# Tuning a nanobody against a mycobacterial Fur family regulator

The surface covered by this nanobody lies near the N-terminus of a Fur family transcriptional regulator from Mycobacterium interjectum. It spans parts of two helices and the adjoining loops, mixing small hydrophobic side chains with arginines.

Target sequence: MPSVARYAERLRSADLRVTRPRIAVLHSVHLNPHADTETIIEAVRACLPDVSRQAVYDILHALTDVGLLRRVQPPGSVARYETRVGDNHHHMVCRSCGAIADVDCAVGASPCLT

Starting nanobody: QVQLQESGGGLVQAGGSLRLSCAASGSLDFVLRMGWYRQAPGKQRELVAAIDDDGSTAYANSVKGRFTISRDNAANTVYLQMNSLKPEDTAVYYCNVEAFPDGDELQDYWGQGTQVTVSS

A model of the two together, with the target as the first chain:
Amino acid sequence: MPSVARYAERLRSADLRVTRPRIAVLHSVHLNPHADTETIIEAVRACLPDVSRQAVYDILHALTDVGLLRRVQPPGSVARYETRVGDNHHHMVCRSCGAIADVDCAVGASPCLT
Amino acid sequence: QVQLQESGGGLVQAGGSLRLSCAASGSLDFVLRMGWYRQAPGKQRELVAAIDDDGSTAYANSVKGRFTISRDNAANTVYLQMNSLKPEDTAVYYCNVEAFPDGDELQDYWGQGTQVTVSS
């Protein structure tokens, strides 16, 4: 589990000021990969009750714009977020259920083949 | 309203040891990183060692194997054990603390500096 210092380093590397709400969003997405916006808002507000829903939306957009998060929105589904793909993960969408699965390049297997 | 109390500097012969300490007090909510920077006359201030909230450390290459950083989170105190000191270690050493005081934004705090002089 990344520490607060690791999240702070990611924010600094992207020329962003280090703030508690930004760290909370990064941490929430780390703990809930492929979570939708509502799930992330609930997780952030559990730790920081004074943070508005709009602030979380703005942070998600800003972190996506700088490449710390990746936004994925399958057709007919809600937007979902994951930490930046800097490793060998790949994403597959199950045509039957709409689930998003990570595929390691070394393994190549996916529960929902396309 | 954050205060840093530095101690442990002084004059020592080459090959000797010193231990620096820095205690942070005041309106601090969470201390993220504590560390030491140094500045020799005519040189830029440089990182010597830092230690994060999770215990992860970073050292300048010039001090690796000779200096050891540690922290006491309960006392918000950072220590620098300096062994095998060399004349080129002569500098003013500054404590640096990164913390959330009372608010959402991370802040930097700096000590007044303590002189370390290593004679040959």
């Amino acid at each position: 589990m990344p520490s607060v210092a690791r999240y702070a380093e990611r924010l600094r590397s992207a020329d962003l000021r280090v703030t508690r709400p930004r760290i909370a969003v990064l941490h929430s997405v780390h703990l809930n990969p492929h979570a939708d916006t509502e799930t992330i808002i609930e997780a952030v507000r559990a730790c920081l009750p004074d943070v508005s829903r709009q602030a979380v939306y703005d942070i998600l957009h800003a972190l996506t714009d700088v490449g710390l998060l990746r936004r994925v929105q399958p057709p007919g589904s809600v937007a979902r977020y994951e930490t930046r793909v800097g490793d060998n993960h790949h994403h597959m969408v199950c045509r039957s259920c709409g689930a998003i699965a990570d595929v390691d390049c070394a393994v190549g297997a996916s529960p929902c083949l396309t | 309203q954050v205060q840093l109390q530095e101690s442990g500097g002084g004059l020592v012969q080459a090959g000797g040891s010193l231990r620096l300490s820095c205690a942070a007090s005041g309106s601090l909510d969470f201390v993220l990183r504590m560390g030491w920077y140094r500045q020799a006359p005519g040189k830029q201030r440089e990182l010597v060692a830092a230690i994060d909230d999770d215990g992860s450390t970073a050292y300048a290459n010039s001090v690796k194997g000779r200096f050891t950083i540690s922290r006491d989170n309960a006392a918000n105190t950072v220590y620098l054990q300096m062994n095998s000191l060399k004349p080129e270690d002569t500098a003013v050493y500054y404590c640096n603390v990164e913390a959330f005081p009372d608010g959402d934004e991370l802040q930097d705090y700096w000590g007044q500096g303590t002189q370390v002089t290593v004679s040959s």

Residues are numbered sequentially along each chain, without an antibody numbering scheme. All structures and effects on binding described here were computed, and none was measured.

At the start, the binder's CDR1 and CDR2 covered target S3 to R6, with CDR1 also reaching target R20. CDR3 met target R12 and ran from R17 to I23. Each step below altered the incumbent, the best design up to that point, and was compared with it. Substitutions always refer to the binder.

## 1. L32W+D52W

Binder L32 in CDR1 rested on target V4 and A5, while D52 in CDR2 touched A5 and formed a salt bridge with R6. The variant's predicted binding was far weaker than the incumbent's. No reliable pose emerged, possibly because two tryptophans were too bulky for this helix face.

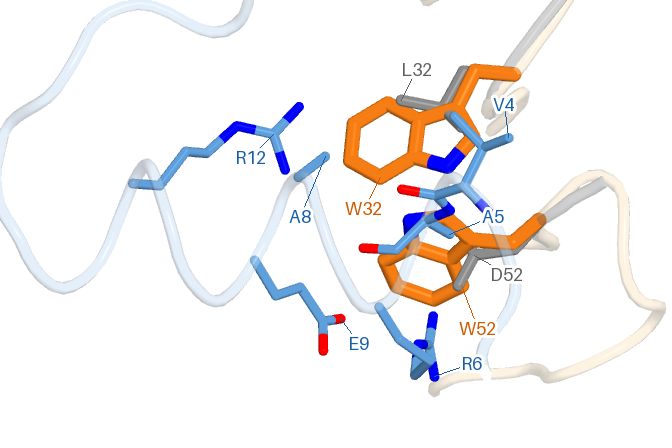
L32W+D52W is overlaid on the earlier pose near target V4, A5 and R6, with old side chains gray, new ones orange and target residues blue. In every panel, a dashed line is a polar contact in that particular model; some don't hold up in repeat predictions, and the text doesn't count them.

## 2. L32I+F100Y+E105L

Binder L32 covered target V4 and A5. In CDR3, F100 lay against target T19, R20 and I23, and E105 paired with R17. Under these substitutions, modelled affinity fell sharply. The complex could not be placed with confidence, but removing the R17 partner or adding a hydroxyl near I23 could each have been costly.

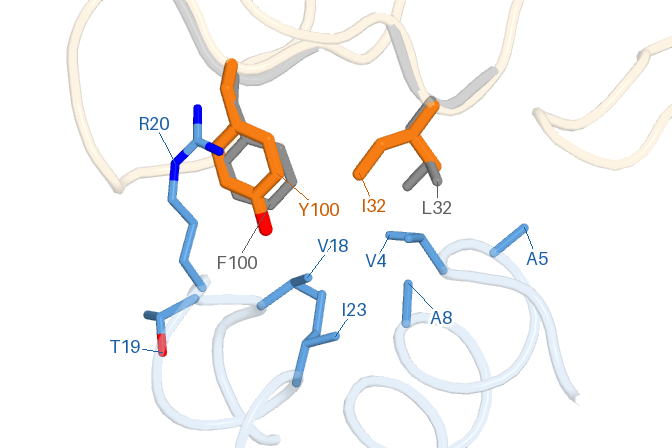
F100Y and L32I are overlaid on the earlier pose beside target V4, A5, R20 and I23.

## 3. R33I+F100Y

Binder R33 in CDR1 had no lasting target contact, whereas F100 sat on target T19, R20 and I23. With this pair, the complex was predicted to be much less stable. Again there was no dependable pose. Two setbacks sharing F100Y cast suspicion on the hydroxyl, although neither isolated it.

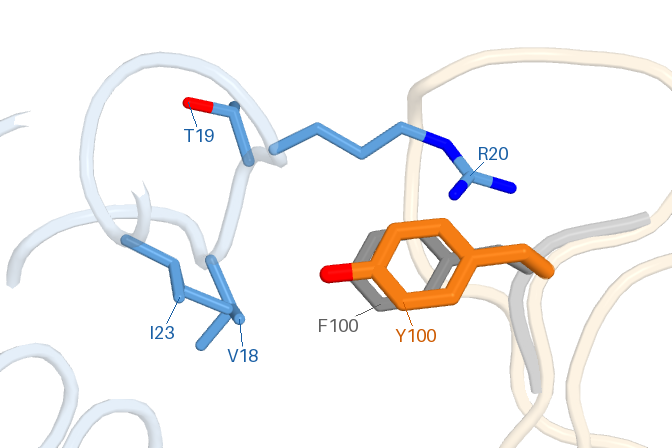
F100Y is overlaid on the earlier pose among target V18, T19, R20 and I23.

## 4. L28I+D29Q+V31I+D108E

Of these binder residues, only D29 in CDR1 steadily touched the target, through a salt bridge with R20. The set was predicted to benefit binding, and it became the incumbent.

Q29 only grazed target R20, and the other new residues made no steady contact. Binder G103 lost its backbone hydrogen bond to R20, while D53 gained one to the backbone of target A5. Subtle loop reshaping may have helped, though no single substitution could be credited.

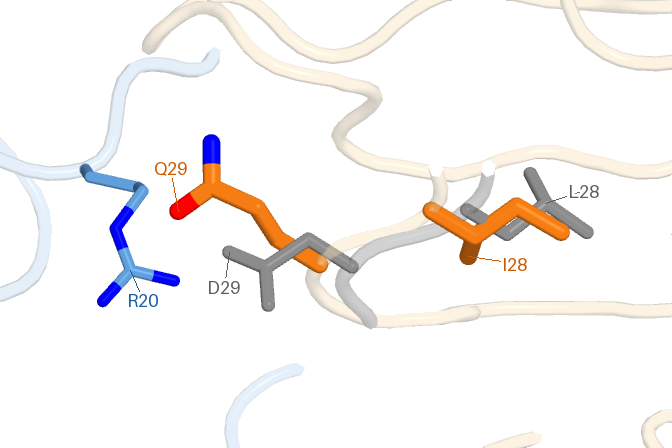
D29Q and L28I are shown with target R20.

## 5. Q29D+F30Y+D52I+D104P

Binder Q29 brushed target R20, F30 lay on V4, and D52 on A5. D104 in CDR3 packed against target R20 and P21 and shared a backbone hydrogen bond with R20. This variant's computed binding was weaker than the incumbent's.

D29 restored the salt bridge, and Y30 and I52 kept their positions' packing. P104 retained the backbone bond but lost the packing on R20 and P21, a plausible source of the decline.

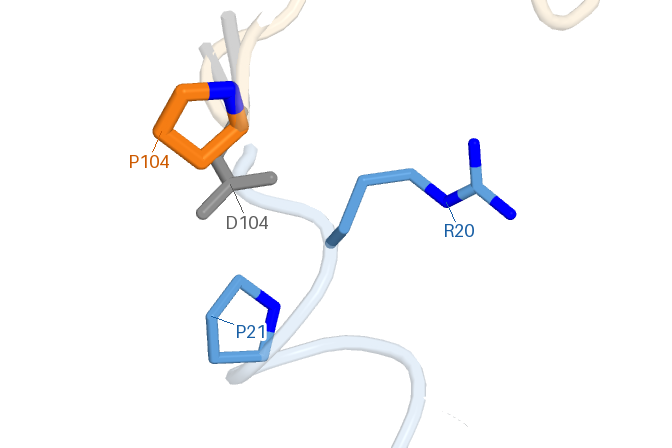
D104P is shown beside target R20 and P21.

## 6. L32E+D53F+F100L

Binder L32 covered target V4 and A5, D53 in CDR2 bonded to the A5 backbone, and F100 spanned V18 to R20 and I23. Predicted affinity dropped steeply. No trustworthy pose remained. The changes had put a charge against hydrophobic residues, removed a hydrogen-bonding side chain and taken away an aromatic ring, any of which might have hurt.

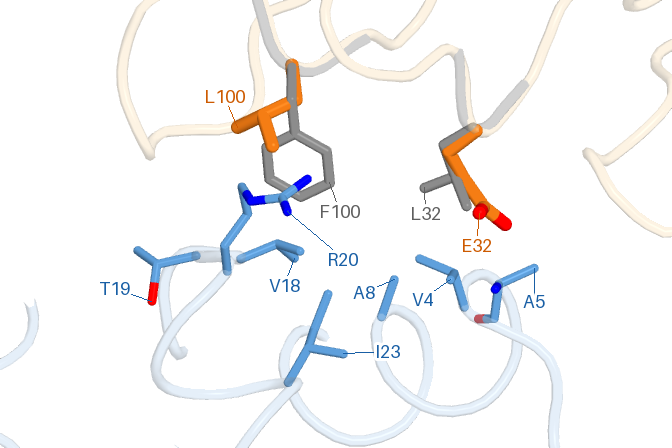
F100L and L32E are overlaid on the earlier pose near target V4, A5, R20 and I23.

## 7. F100W+E105Y

Binder F100 contacted target V18, T19, R20 and I23, while E105 paired with R17 and touched T19. With both replaced, the modelled complex was far less stable.

W100 reached target V4 but left T19, and Y105 packed on R17 and T19 without a salt bridge. Binder L106 also lost its backbone bond to target V18, suggesting that the larger rings disturbed how CDR3 lay.

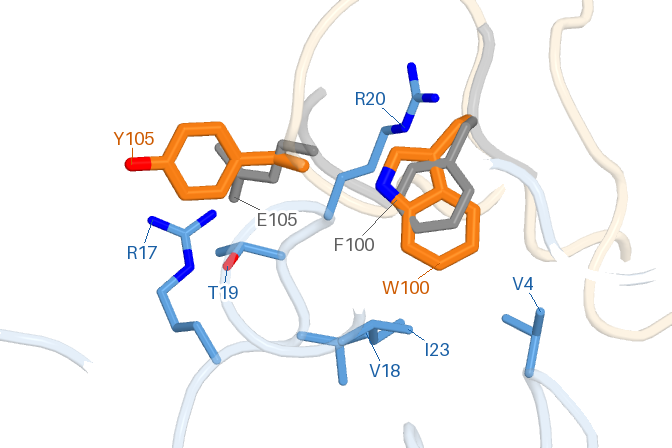
F100W+E105Y is shown near target R17, T19, R20 and I23, with the old binder overlaid on the new pose.

## 8. F30Y+P101V

Binder F30 rested on target V4, and P101 in CDR3 had no steady contact. The pair was predicted to improve binding and was carried forward.

Y30 still rested on V4, and V101 remained uninvolved, so the contacts did not explain the gain. Replacing proline may have let CDR3 settle more comfortably.

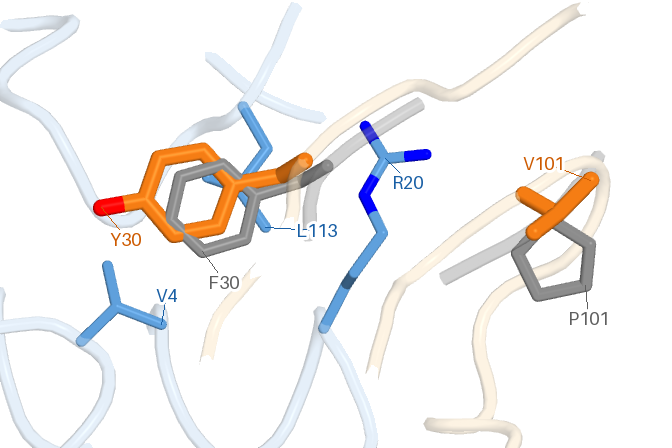
F30Y+P101V is shown with target V4, R20 and L113.

## 9. L32V+D52I+A58T

Binder L32 lay on target V4 and A5, D52 touched A5 and paired with R6, and A58 in CDR2 made no steady contact. Predicted binding was stronger than the incumbent's, and this variant took its place.

V32 kept both contacts, I52 packed on target A5 and R6, and T58 stayed clear. Binder R33 no longer sat near the like-charged R6, though D54 lost a hydrogen bond to target S3. Compact hydrophobic side chains may suit this helix, but D52I had also appeared in the setback of step 5, so its own share was uncertain.

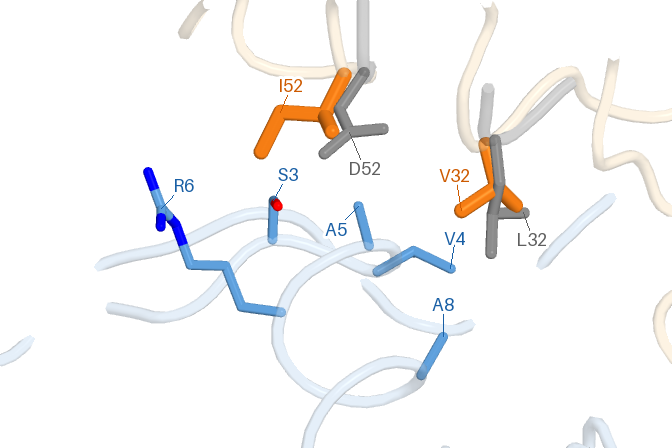
D52I and L32V are shown against target V4, A5 and R6.

## 10. Y30D+I52R+D54W+E98Y

Binder Y30 covered target V4, and I52 covered A5 and R6. D54 in CDR2 touched target S3 and paired with R6, while E98 in CDR3 paired with R12. Under these substitutions, computed affinity went down heavily.

New salt bridges formed, including binder D30 to target R20 and binder R52 to target E9. However, R52 sat close to the positive R6, W54 and Y98 offered only packing, and binder D53 lost its bonds to the target backbone. The new charge pairs apparently could not replace the old network.

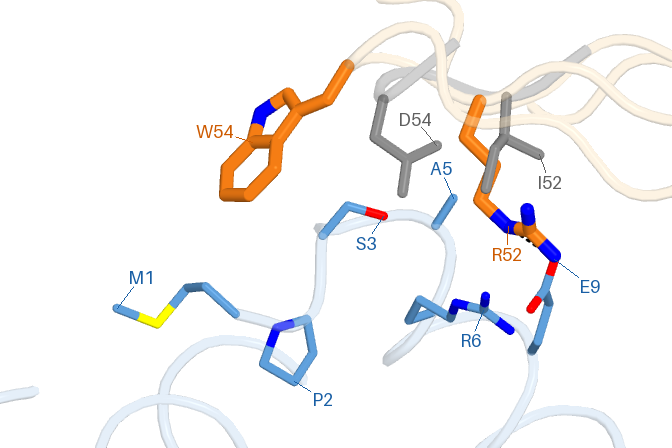
I52R and D54W are shown near target M1, S3, R6 and E9.

## 11. Y30R+D54Q+F100W+D104N

Binder Y30 lay on target V4, D54 met S3 and R6, F100 met T19, R20 and I23, and D104 held R20 and P21. The resulting complex was predicted to be less stable.

R30 turned to target T114, Q54 lost the R6 salt bridge, and W100 again traded T19 for V4. N104 preserved its position's contacts. Binder D53 also lost hydrogen bonds to target S3 and V4, so a loosened CDR2 probably contributed.

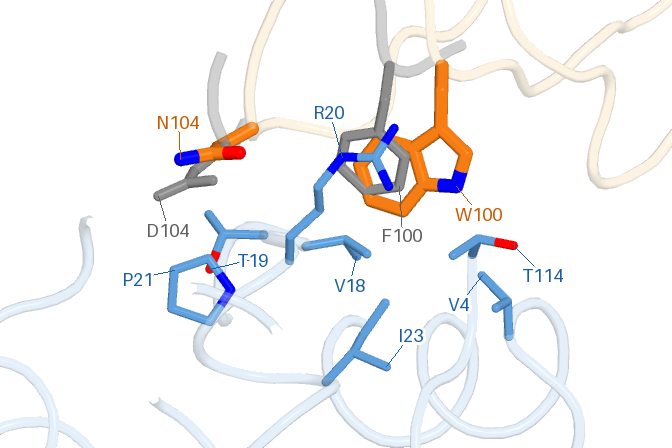
F100W and D104N are shown near target V4, R20, P21 and I23.

## 12. Q29S+F100L

Binder Q29 now hydrogen-bonded to target R20, and F100 packed on T19, R20 and I23. This pair was predicted to be strongly detrimental to binding.

S29 kept the hydrogen bond, but L100 only skimmed target V4, R20 and I23. That pointed to position 100, where leucine seemed too small to replace the flat ring.

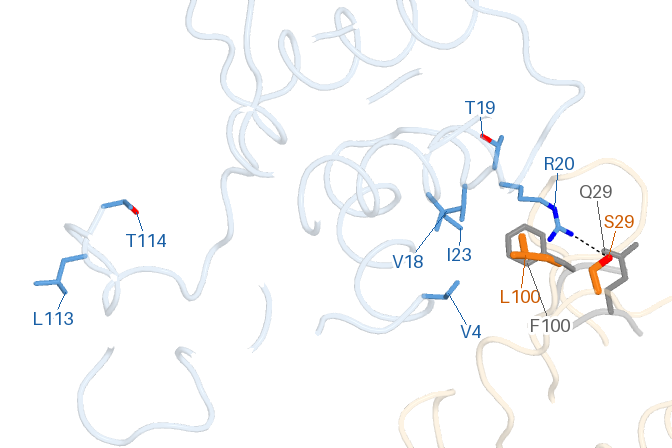
F100L and Q29S are shown near target V4, R20 and I23.

## 13. D53N+S56T+F100Q

Binder D53 hydrogen-bonded to target S3 and the backbone of V4 and A5. S56 in CDR2 bonded to target R6, and F100 occupied its usual site. The variant's predicted binding was far below the incumbent's.

No convincing pose was found. Backbone NH groups at the start of a helix favor a negative partner, which asparagine is not, and glutamine probably matched target I23 poorly.

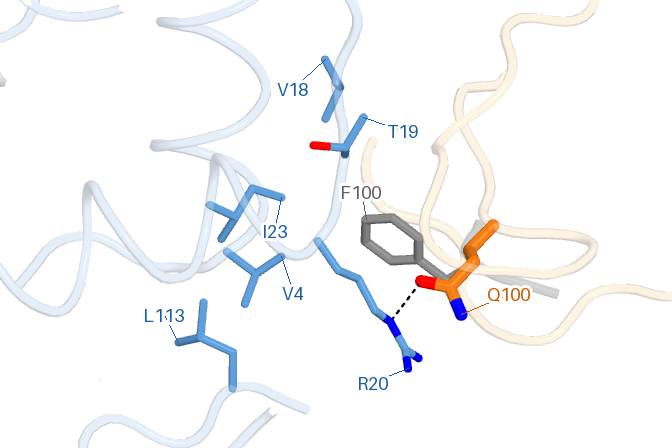
F100Q is shown near target T19, R20 and I23.

## 14. G103Q+L106M

In CDR3, binder G103 scarcely reached target R20, while L106 packed on V18 and shared a backbone hydrogen bond with it. Modelled affinity held about steady, and the incumbent stayed.

Q103 made no lasting contact, and M106 kept both interactions, although binder D104 and E105 lost some packing. Methionine probably served because it is similarly hydrophobic and the bond needs only backbone atoms.

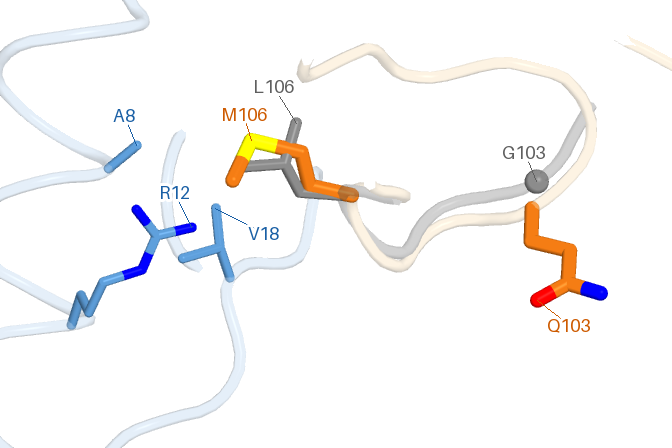
L106M+G103Q is shown with target A8, R12 and V18.

## 15. Q29W+D53T

Binder Q29 bonded to target R20, and D53 to S3 and the V4 and A5 backbone. After these substitutions, the complex was expected to be much less stable.

The pose shifted, with W29 lying on R20 and T53 hardly reaching A5. Losing the aspartate's bonds may have unseated the binder, although the tryptophan's bulk could also have contributed.

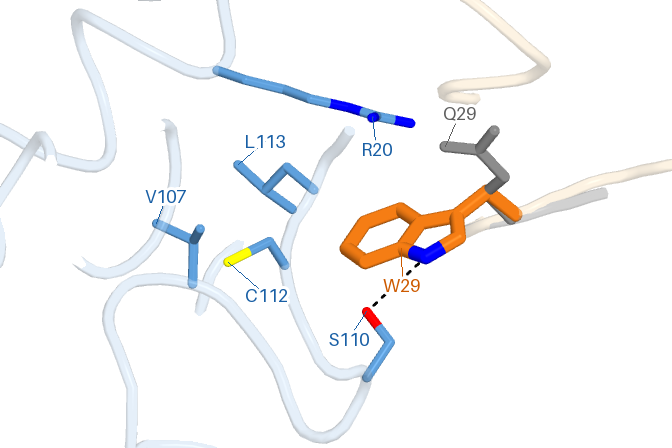
Q29W is shown near target R20, C112 and L113, with the old binder overlaid on the new pose.

## 16. Y30G+D53Q

Binder Y30 covered target V4, while D53 held the start of the same helix. The pair was predicted to harm binding severely.

G30 made no steady contact, Q53 only grazed V4, and binder D54 lost its salt bridge to target R6. A new bridge from binder D104 to target R20 apparently could not offset the weaker hold on this helix.

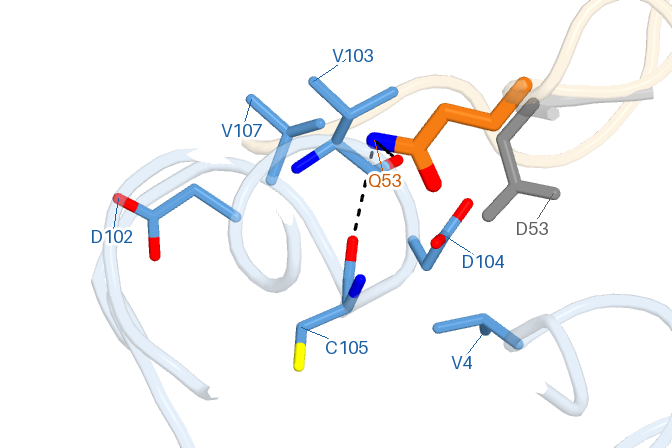
D53Q is shown with target V4 and the target's D102 to C105, with the old binder overlaid on the new pose.

## 17. V32Y+G103Q+D104S

Binder V32 sat on target V4 and A5, G103 brushed R20, and D104 held R20 and P21. Computed binding was far weaker than the incumbent's.

Y32 moved off V4 onto target A5 and A8, and binder I52 and D54 lost their contacts with R6. S104 kept only the backbone bond. Since G103Q had been tolerated in step 14, crowding by tyrosine and lost packing at 104 were the likelier causes.

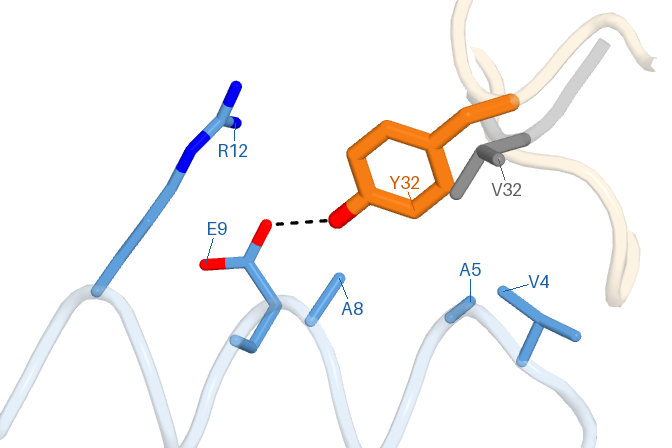
V32Y is shown beside target V4, A5 and A8.

## What the predictions favor

The best design came from step 9 and carried L28I+D29Q+F30Y+V31I+L32V+D52I+A58T+P101V+D108E. It was predicted to bind far better than the starting nanobody, with a confidently modelled interface.

Final nanobody: QVQLQESGGGLVQAGGSLRLSCAASGSIQYIVRMGWYRQAPGKQRELVAAIIDDGSTTYANSVKGRFTISRDNAANTVYLQMNSLKPEDTAVYYCNVEAFVDGDELQEYWGQGTQVTVSS

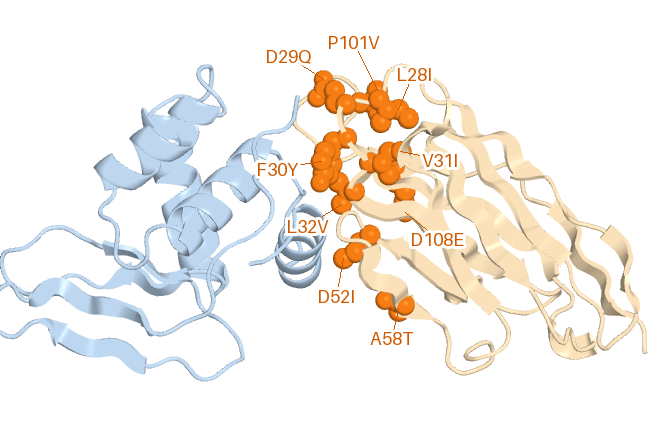
The whole final complex is shown with the target pale blue, the binder pale orange and side chains that differ from the start as orange spheres.

At the target's first helix, the predictions favored an aromatic residue at binder position 30 over V4, with compact hydrophobic residues at 32 and 52 over V4, A5 and R6. Binder D53 bonded to target S3 and the helix backbone, while D54 and S56 held R6.

Along the target's R17 to I23 stretch, they favored phenylalanine at binder position 100 and leucine or methionine at 106 against V18. Binder D104 lay on target R20 and P21, with Q29 also bonding to R20. Binder E98 and E105 supplied the negative partners for target R12 and R17.

Every variant replacing binder F100 or D53 fared worse, although always alongside other substitutions. The predictions also argued against bulky or charged residues at 32, tryptophan or arginine at 52, and giving up packing or backbone hydrogen bonds for extra salt bridges.